# A nanobody against a Legionellales ester cyclase, mutant by mutant

The target was an ester cyclase from Legionellales, possibly a single domain of the protein: MENLSLIKKYQNFVWDQKNSGVINDFFCEEAVIYTATKQTRSISEFKKVIESWFIGFPQLKLYWDDYICDGDKVVVRWHAQGRHDGDFLGFTPTYKNIDYSGVTIYQLAKDKIVKYWAFADMAHIKAQLIK

The starting design was a nanobody (VHH) of 115 residues: QVQLVESGGALVQPGGSLRLSCAASGFTVRTRVLRWYRQAPGKEREWVAGMGTDGSLKSYEDSVKGRFTISRDDARNTVYLQMNSLKPEDTAVYYCNVYLGREYWGQGTQVTVSS

In silico complex, binder last:
Amino acid sequence: MENLSLIKKYQNFVWDQKNSGVINDFFCEEAVIYTATKQTRSISEFKKVIESWFIGFPQLKLYWDDYICDGDKVVVRWHAQGRHDGDFLGFTPTYKNIDYSGVTIYQLAKDKIVKYWAFADMAHIKAQLIK
Amino acid sequence: QVQLVESGGALVQPGGSLRLSCAASGFTVRTRVLRWYRQAPGKEREWVAGMGTDGSLKSYEDSVKGRFTISRDDARNTVYLQMNSLKPEDTAVYYCNVYLGREYWGQGTQVTVSS
Repeated sequence: MENLSLIKKYQNFVWDQKNSGVINDFFCEEAVIYTATKQTRSISEFKKVIESWFIGFPQLKLYWDDYICDGDKVVVRWHAQGRHDGDFLGFTPTYKNIDYSGVTIYQLAKDKIVKYWAFADMAHIKAQLIK
Repeated sequence: QVQLVESGGALVQPGGSLRLSCAASGFTVRTRVLRWYRQAPGKEREWVAGMGTDGSLKSYEDSVKGRFTISRDDARNTVYLQMNSLKPEDTAVYYCNVYLGREYWGQGTQVTVSS
């Protein structure tokens, strides 16, 4: 219950409102973070990863499809839609609408995220950006 | 009330320089991803540059790399686009842009590079 509430707040502030500046409020200082593109133990590097999505897809909209909670973990199945209106992973803007999905696994302790795994369908994203 | 007001557009010769400003109100520029776009006559609006909240994250459209620099002044709550080595193909209306639950755009400022 409290773990789910924390994850929903994180999702709303950071991804729905695109406010990457509050990421530190949700993660412990030493969190291990596996993004869709790289692994890091640095919240500042994670913030740059998130902001690269916002540069590439300024209107990115996420849909939080399923929540599975078990012990200290929350698993979220989600999908997303966006228009490729900026640089993303070296792809020059294509101005195409894309649709993709993923799963994020959160491990929580003491009201903070201590481990984070994001699995986005990067192959499907890249196929939509290449013609 | 969110507002973006661009200024600094002018008529310049090829090879010239301009600095565009985007004065923001209703939010703090330091807290959001910031972008510049442009729209040439008869063309779709295209992305020019973006910057993250950490001043080290910046990216540019290929044709402006090395010539244009996005920056911001947090004390003045203003976003800049420094444009050097201007070319006729840079002629466009330039817009700044932010997302705060929806996209916000300024009115645009005209840059004309005449040869």

Every structure and outcome here comes from computed predictions of the interface, with nothing measured. Residues are numbered sequentially along each chain, not by an antibody scheme.

The nanobody sat on the target with both its loops and a framework face. In CDR1, Val33 rested against the target's helical residues Glu51, Phe54 and Ile55, while Arg32 reached Gln17 and Asn19. CDR2 met the same helix through Thr53, Ser56 and Leu57, and in CDR3, Tyr99 and Glu103 lay against target Gln59. From the framework, Arg35 contacted target Phe54 and Pro58, Tyr37 hydrogen-bonded to the backbone of Asp85, and Trp47 spread across Ile55 and the loop residues Asp85, Gly86, Asp87 and Pro93.

Each mutant was made from, and compared with, the best design so far, called the working design.

## 1. Leucine 57 to isoleucine, serine 59 to asparagine

Predicted affinity was far lower with this pair of CDR2 mutations. Leu57 had covered target Lys48, Glu51 and Ile55, and Ser59 had rested against Asp87. The mutant could not be placed reliably, leaving no new contacts to show which change mattered. The starting design was kept.

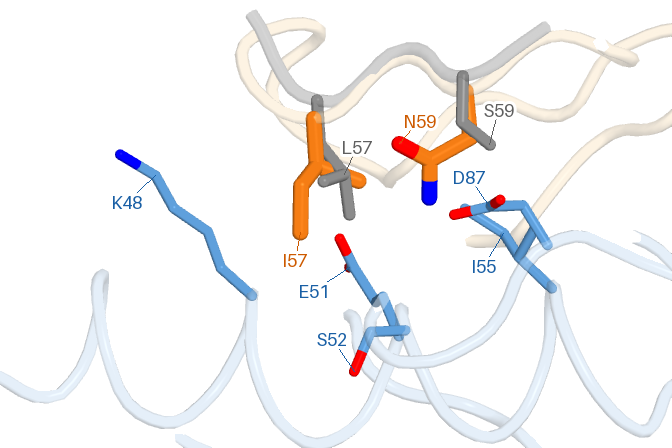
Leucine 57 to isoleucine and serine 59 to asparagine, with old side chains in gray, new ones in orange, and target Lys48, Glu51, Ser52, Ile55 and Asp87 in blue. Throughout, dashed lines are the polar contacts of just the one model drawn; the text goes by what most predictions agree on, which may be fewer bonds.

## 2. Serine 56 to isoleucine

Changing serine 56 to isoleucine lowered predicted affinity sharply. This CDR2 serine had hydrogen-bonded to target Lys48, and the mutant had no dependable pose. Isoleucine cannot make that side-chain bond, and its bulk probably suited a polar site poorly.

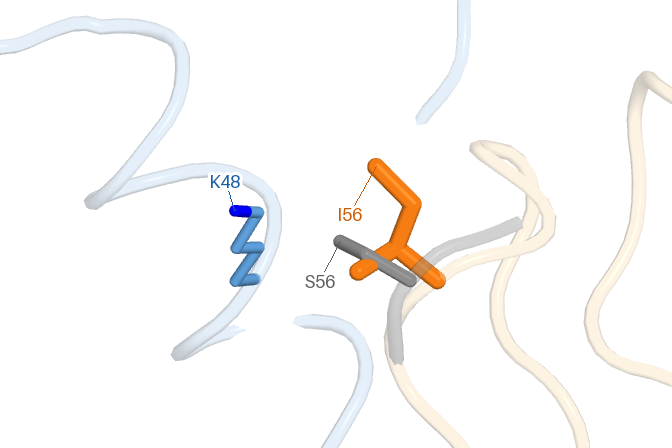
Serine 56 to isoleucine, beside target Lys48.

## 3. Arginine 32 to histidine, arginine 35 to isoleucine

Together these mutations gave higher predicted affinity, and the mutant became the working design. In CDR1, His32 did what the arginine had done, bonding to the backbone of target Gln17 and lying against Asn19. In the framework, Ile35 gave up the arginine's hydrogen bond to the backbone of target Phe54 but stayed against Pro58.

Nearby, binder Tyr37 moved its hydrogen bond from the backbone of target Asp85 to the side chain, and the backbone of binder Gly101 gained one to Gln17. A compact nonpolar residue is a plausible partner for a proline ring, although this mutant alone could not separate the two changes.

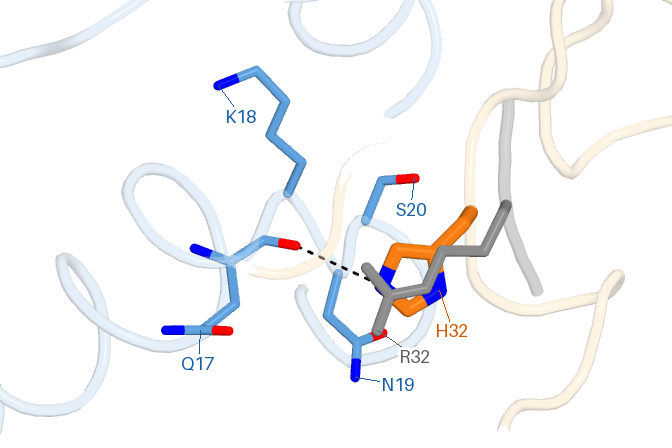
Arginine 32 to histidine, with target Gln17, Lys18, Asn19 and Ser20.

## 4. Tyrosine 99 to leucine

With tyrosine 99 changed to leucine in CDR3, predicted affinity was lower, so the tyrosine stayed. It had lain against target Lys18 and Gln59, whereas leucine met Lys18, Phe54 and Pro58. Binder Ser59 gained a hydrogen bond to Asp87, but those from Thr53 to target Lys47 and from Gly101 to target Gln17 disappeared. These losses may have outweighed the new nonpolar contacts.

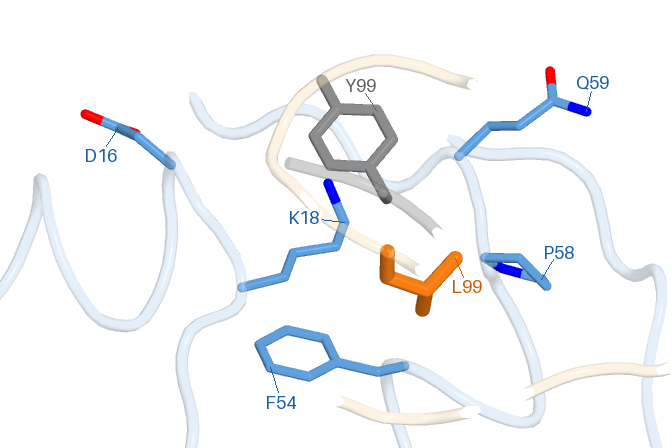
Tyrosine 99 to leucine, among target Asp16, Lys18, Phe54, Pro58 and Gln59.

## 5. Histidine 32 to arginine

Returning histidine 32 to arginine gave higher predicted affinity, and the mutation was carried forward. Both residues lay against target Asn19, but the arginine now hydrogen-bonded to it, replacing the histidine's bond to the Gln17 backbone. A long, flexible donor may reach the asparagine amide more easily.

The working design now differed from the start only by arginine 35 to isoleucine. That isolated the framework mutation as the source of the gain, and implied that the histidine had been a cost in mutant 3.

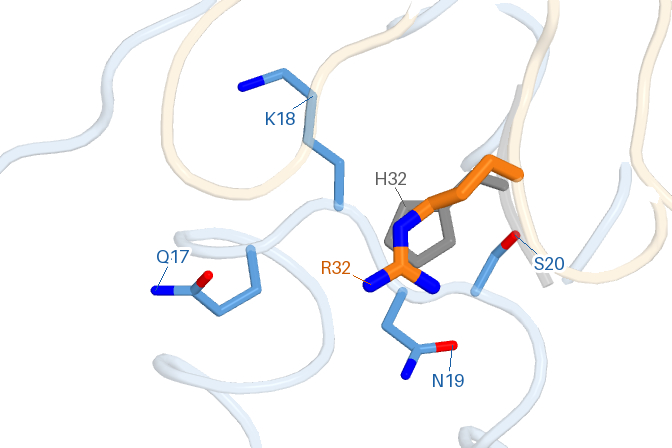
Histidine 32 to arginine, alongside target residues Gln17 through Ser20.

## 6. Valine 33 to isoleucine, isoleucine 35 to arginine

This combination came out far lower in predicted affinity. Val33 had fitted against target Glu51, Phe54 and Ile55, with Ile35 on Pro58, and no reliable pose remained. Restoring Arg35 presumably surrendered the earlier gain. However, the starting design had docked with that arginine, which suggests that the extra methyl group at position 33 was also hard to accommodate.

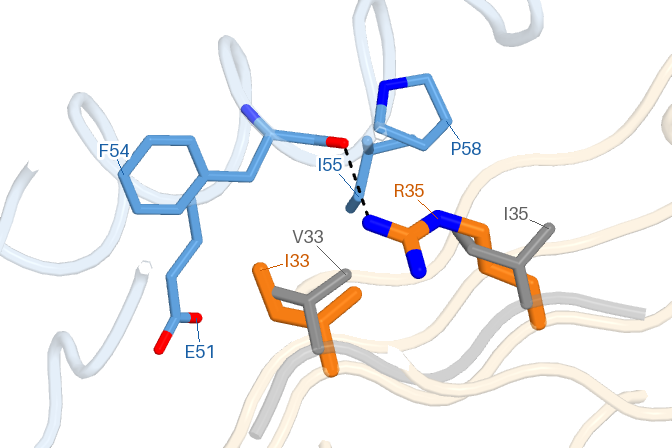
Valine 33 to isoleucine and isoleucine 35 to arginine, with target Glu51, Phe54, Ile55 and Pro58.

## 7. Arginine 32 to glutamine, leucine 57 to glutamine

Glutamine at both positions left predicted affinity much lower. The nanobody adopted a different pose, in which residue 32 had lost target Asn19 and found no lasting partner. Residue 57 had left target Lys48, Glu51, Ser52 and Ile55 for Gly21 and Val22. Shortening one contact residue while making the other polar probably removed too much support from the original arrangement.

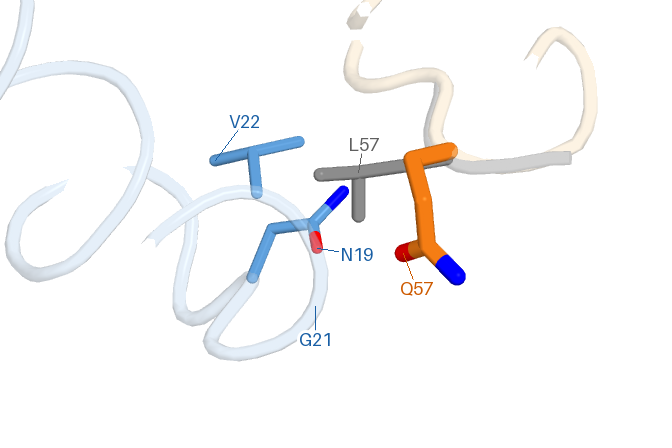
Leucine 57 to glutamine near target Asn19, Gly21 and Val22, with the old binder laid onto the new pose.

## 8. Glycine 52 to isoleucine

Predicted affinity fell steeply when glycine 52 became isoleucine. This CDR2 glycine had only grazed target Glu51 and Ile55, yet the mutant could not be docked with confidence. Light contact need not mean spare room: a branched side chain may have collided with the helix or distorted the binder's loop.

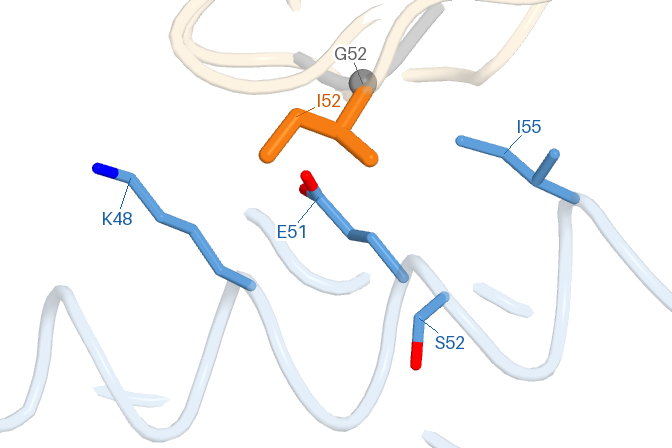
Glycine 52 to isoleucine, laid onto the earlier design's pose, with target Lys48, Glu51, Ser52 and Ile55.

## 9. Methionine 51 to leucine, leucine 57 to isoleucine

These two CDR2 mutations lowered predicted affinity. Residue 51 only brushed target Ile55, before and after. Ile57 kept target Lys48 and Ile55 but lost Glu51 and Ser52, while binder Ile35 picked up a contact with Ile55. Branching closer to the backbone seemed to cover the helix less well, though an effect from position 51 could not be excluded.

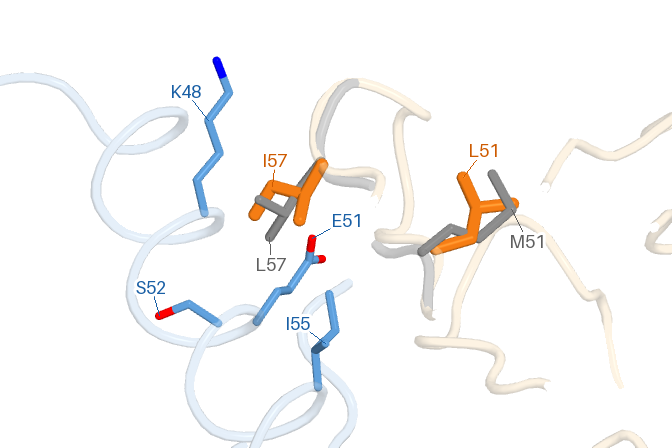
Leucine 57 to isoleucine and methionine 51 to leucine, with target Lys48, Glu51, Ser52 and Ile55.

## 10. Leucine 57 to glycine, leucine 100 to glycine

The double glycine mutant had far lower predicted affinity and no trustworthy pose. Leu57 had lain broadly on the target helix, whereas Leu100 in CDR3 had only skimmed target Gln17. Losing the Leu57 side chain was the more obvious suspect, but glycine could also have loosened either loop.

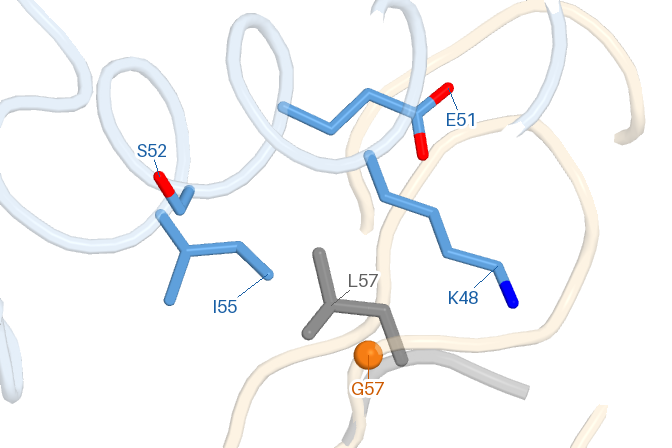
Leucine 57 to glycine, laid onto the earlier design's pose beside target Lys48, Glu51, Ser52 and Ile55.

## 11. Tyrosine 99 to leucine

Tyrosine 99 to leucine, now in the presence of Arg32, left predicted affinity essentially unchanged and was not adopted. Here the tyrosine had rested only on target Lys18, and leucine again added Phe54 and Pro58. Binder Gly101 gained a backbone-to-backbone hydrogen bond with target Gln17, but binder Glu103 came close to the like charge of target Asp85, and the effects may have cancelled. The same mutation had been a setback with His32, so its cost appeared to depend on context.

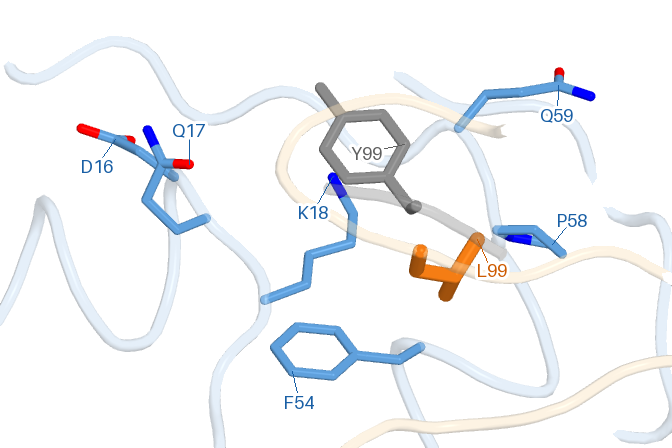
Tyrosine 99 to leucine, with target Asp16, Gln17, Lys18, Phe54, Pro58 and Gln59.

## 12. Arginine 32 to isoleucine, leucine 57 to isoleucine

Placing isoleucine at both sites made predicted affinity far lower. Ile32 lost the hydrogen bond and packing with target Asn19 and made only glancing contact with Lys18. Ile57 again held just target Lys48 and Ile55. The drop was larger than in mutant 9, which shared Ile57, pointing to a real contribution from Arg32, although those mutants also differed at position 51.

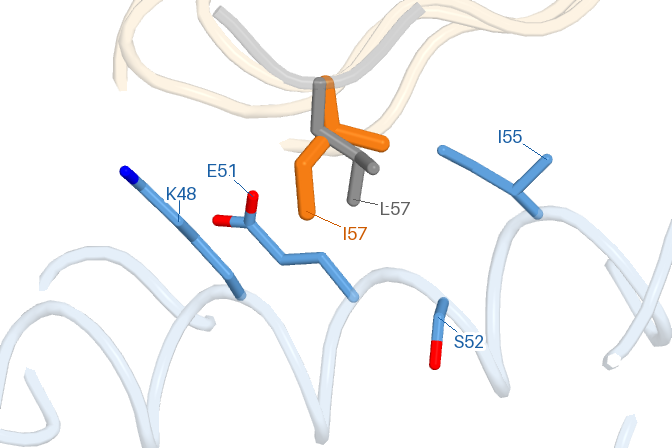
Leucine 57 to isoleucine, beside target Lys48, Glu51, Ser52 and Ile55.

## 13. Valine 33 to serine, leucine 100 to glutamine

Much lower predicted affinity followed these two mutations, and the nanobody had no convincing placement. Serine would offer little of the nonpolar surface that Val33 had presented to target Phe54 and Ile55. That seemed a likelier cause than losing the faint contact between Leu100 and target Gln17, but neither mutation was tested alone.

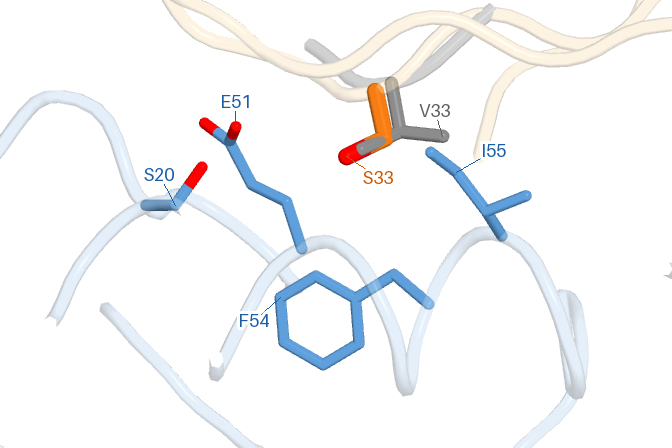
Valine 33 to serine, with target Ser20, Glu51, Phe54 and Ile55.

## 14. Leucine 57 to tyrosine

On its own, leucine 57 to tyrosine gave far lower predicted affinity. The tyrosine kept target Ser52 and Ile55 but lost Lys48 and Glu51, and a new contact between binder Glu46 and target Tyr95 did not compensate. A large, flat ring apparently could not follow the helix surface as leucine had.

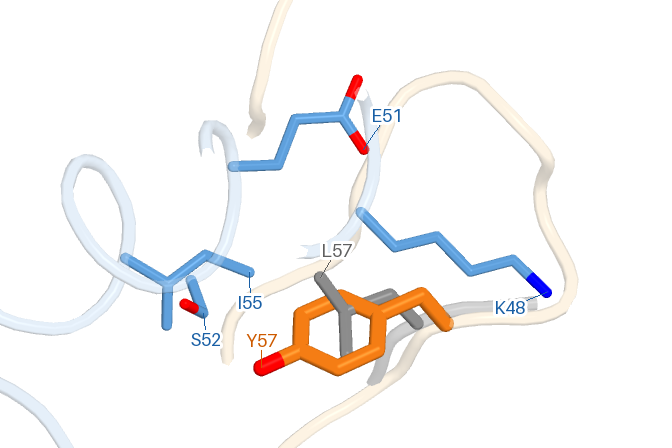
Leucine 57 to tyrosine, alongside target Lys48, Glu51, Ser52 and Ile55.

## 15. Serine 56 to asparagine, leucine 57 to asparagine

Predicted affinity was lower with asparagine at these neighbouring positions. The pose changed, and Asn56 had no consistent contact to replace the serine's bond to target Lys48. Asn57 lay on target Gly21 and Val22, hydrogen-bonding to the Gly21 backbone. As in mutant 7, an amide at position 57 accompanied a move off the helix, suggesting that leucine helped to set the orientation.

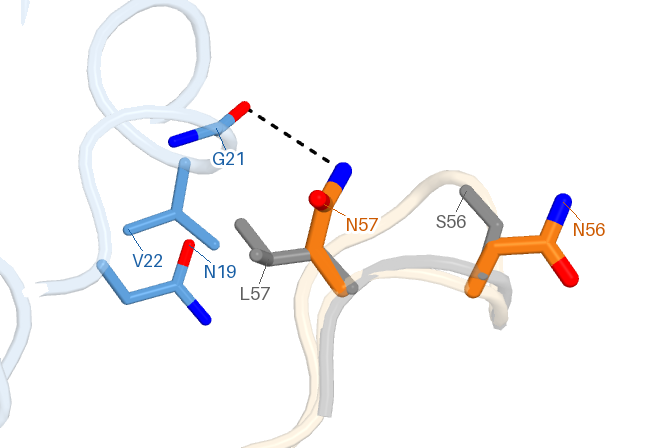
Leucine 57 to asparagine and serine 56 to asparagine, with target Asn19, Gly21 and Val22 and the old binder laid onto the new pose.

## 16. Threonine 31 to isoleucine

Mutating threonine 31 to isoleucine in CDR1 lowered predicted affinity, and the threonine was retained. It had lightly touched target Asn19 and Gly21, and isoleucine added only an equally faint contact with Ser20. These contacts did not explain the loss.

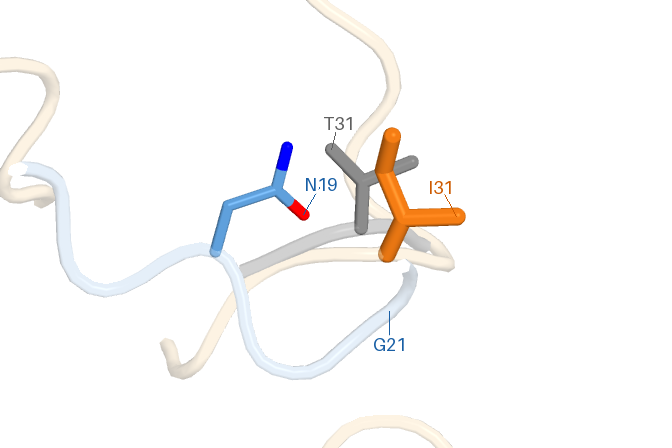
Threonine 31 to isoleucine, near target Asn19 and Gly21.

## The final design and what the target wants

The best design overall was mutant 5: QVQLVESGGALVQPGGSLRLSCAASGFTVRTRVLIWYRQAPGKEREWVAGMGTDGSLKSYEDSVKGRFTISRDDARNTVYLQMNSLKPEDTAVYYCNVYLGREYWGQGTQVTVSS

It carried a single net mutation, arginine 35 to isoleucine, and had a confidently modelled interface and far higher predicted affinity than the start.

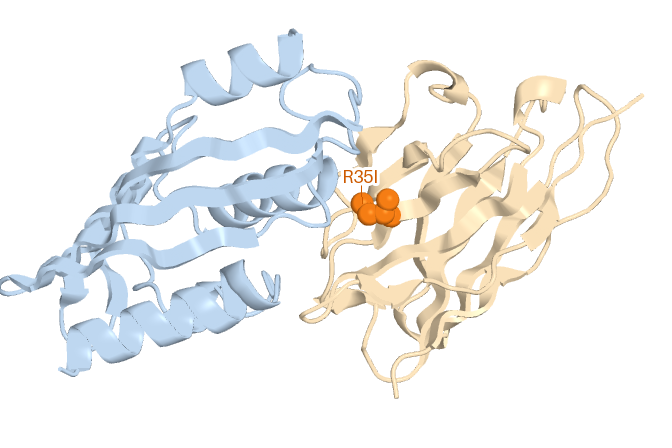
The whole final complex, with the target in pale blue, the binder in pale orange and the side chain from arginine 35 to isoleucine as orange spheres.

The predictions favored closely fitted aliphatic side chains on and beside the target helix: binder Val33 against Glu51, Phe54 and Ile55, Ile35 against Pro58, and Leu57 across Lys48, Glu51, Ser52 and Ile55. Every mutant that replaced Leu57 fared worse, although only tyrosine was tested alone.

Around that patch they favored hydrogen-bonding residues, particularly binder Arg32 at target Asn19 and the small Ser56 at Lys48. Position 99 could take leucine in one background, with no advantage over tyrosine. The final model also included Trp47 packing on target Ile55 and the Asp85 loop, and hydrogen bonds from binder Tyr37 to Asp85, Thr53 to Lys47 and Glu51, Ser59 to Asp87 and Glu103 to Gln59, none of them probed individually.

The predictions argued against arginine at binder position 35, isoleucine at 31, 52 or 56, and tyrosine at 57. Less directly, the paired mutations warned against resizing Val33, shortening Arg32, or putting a polar residue in place of Leu57.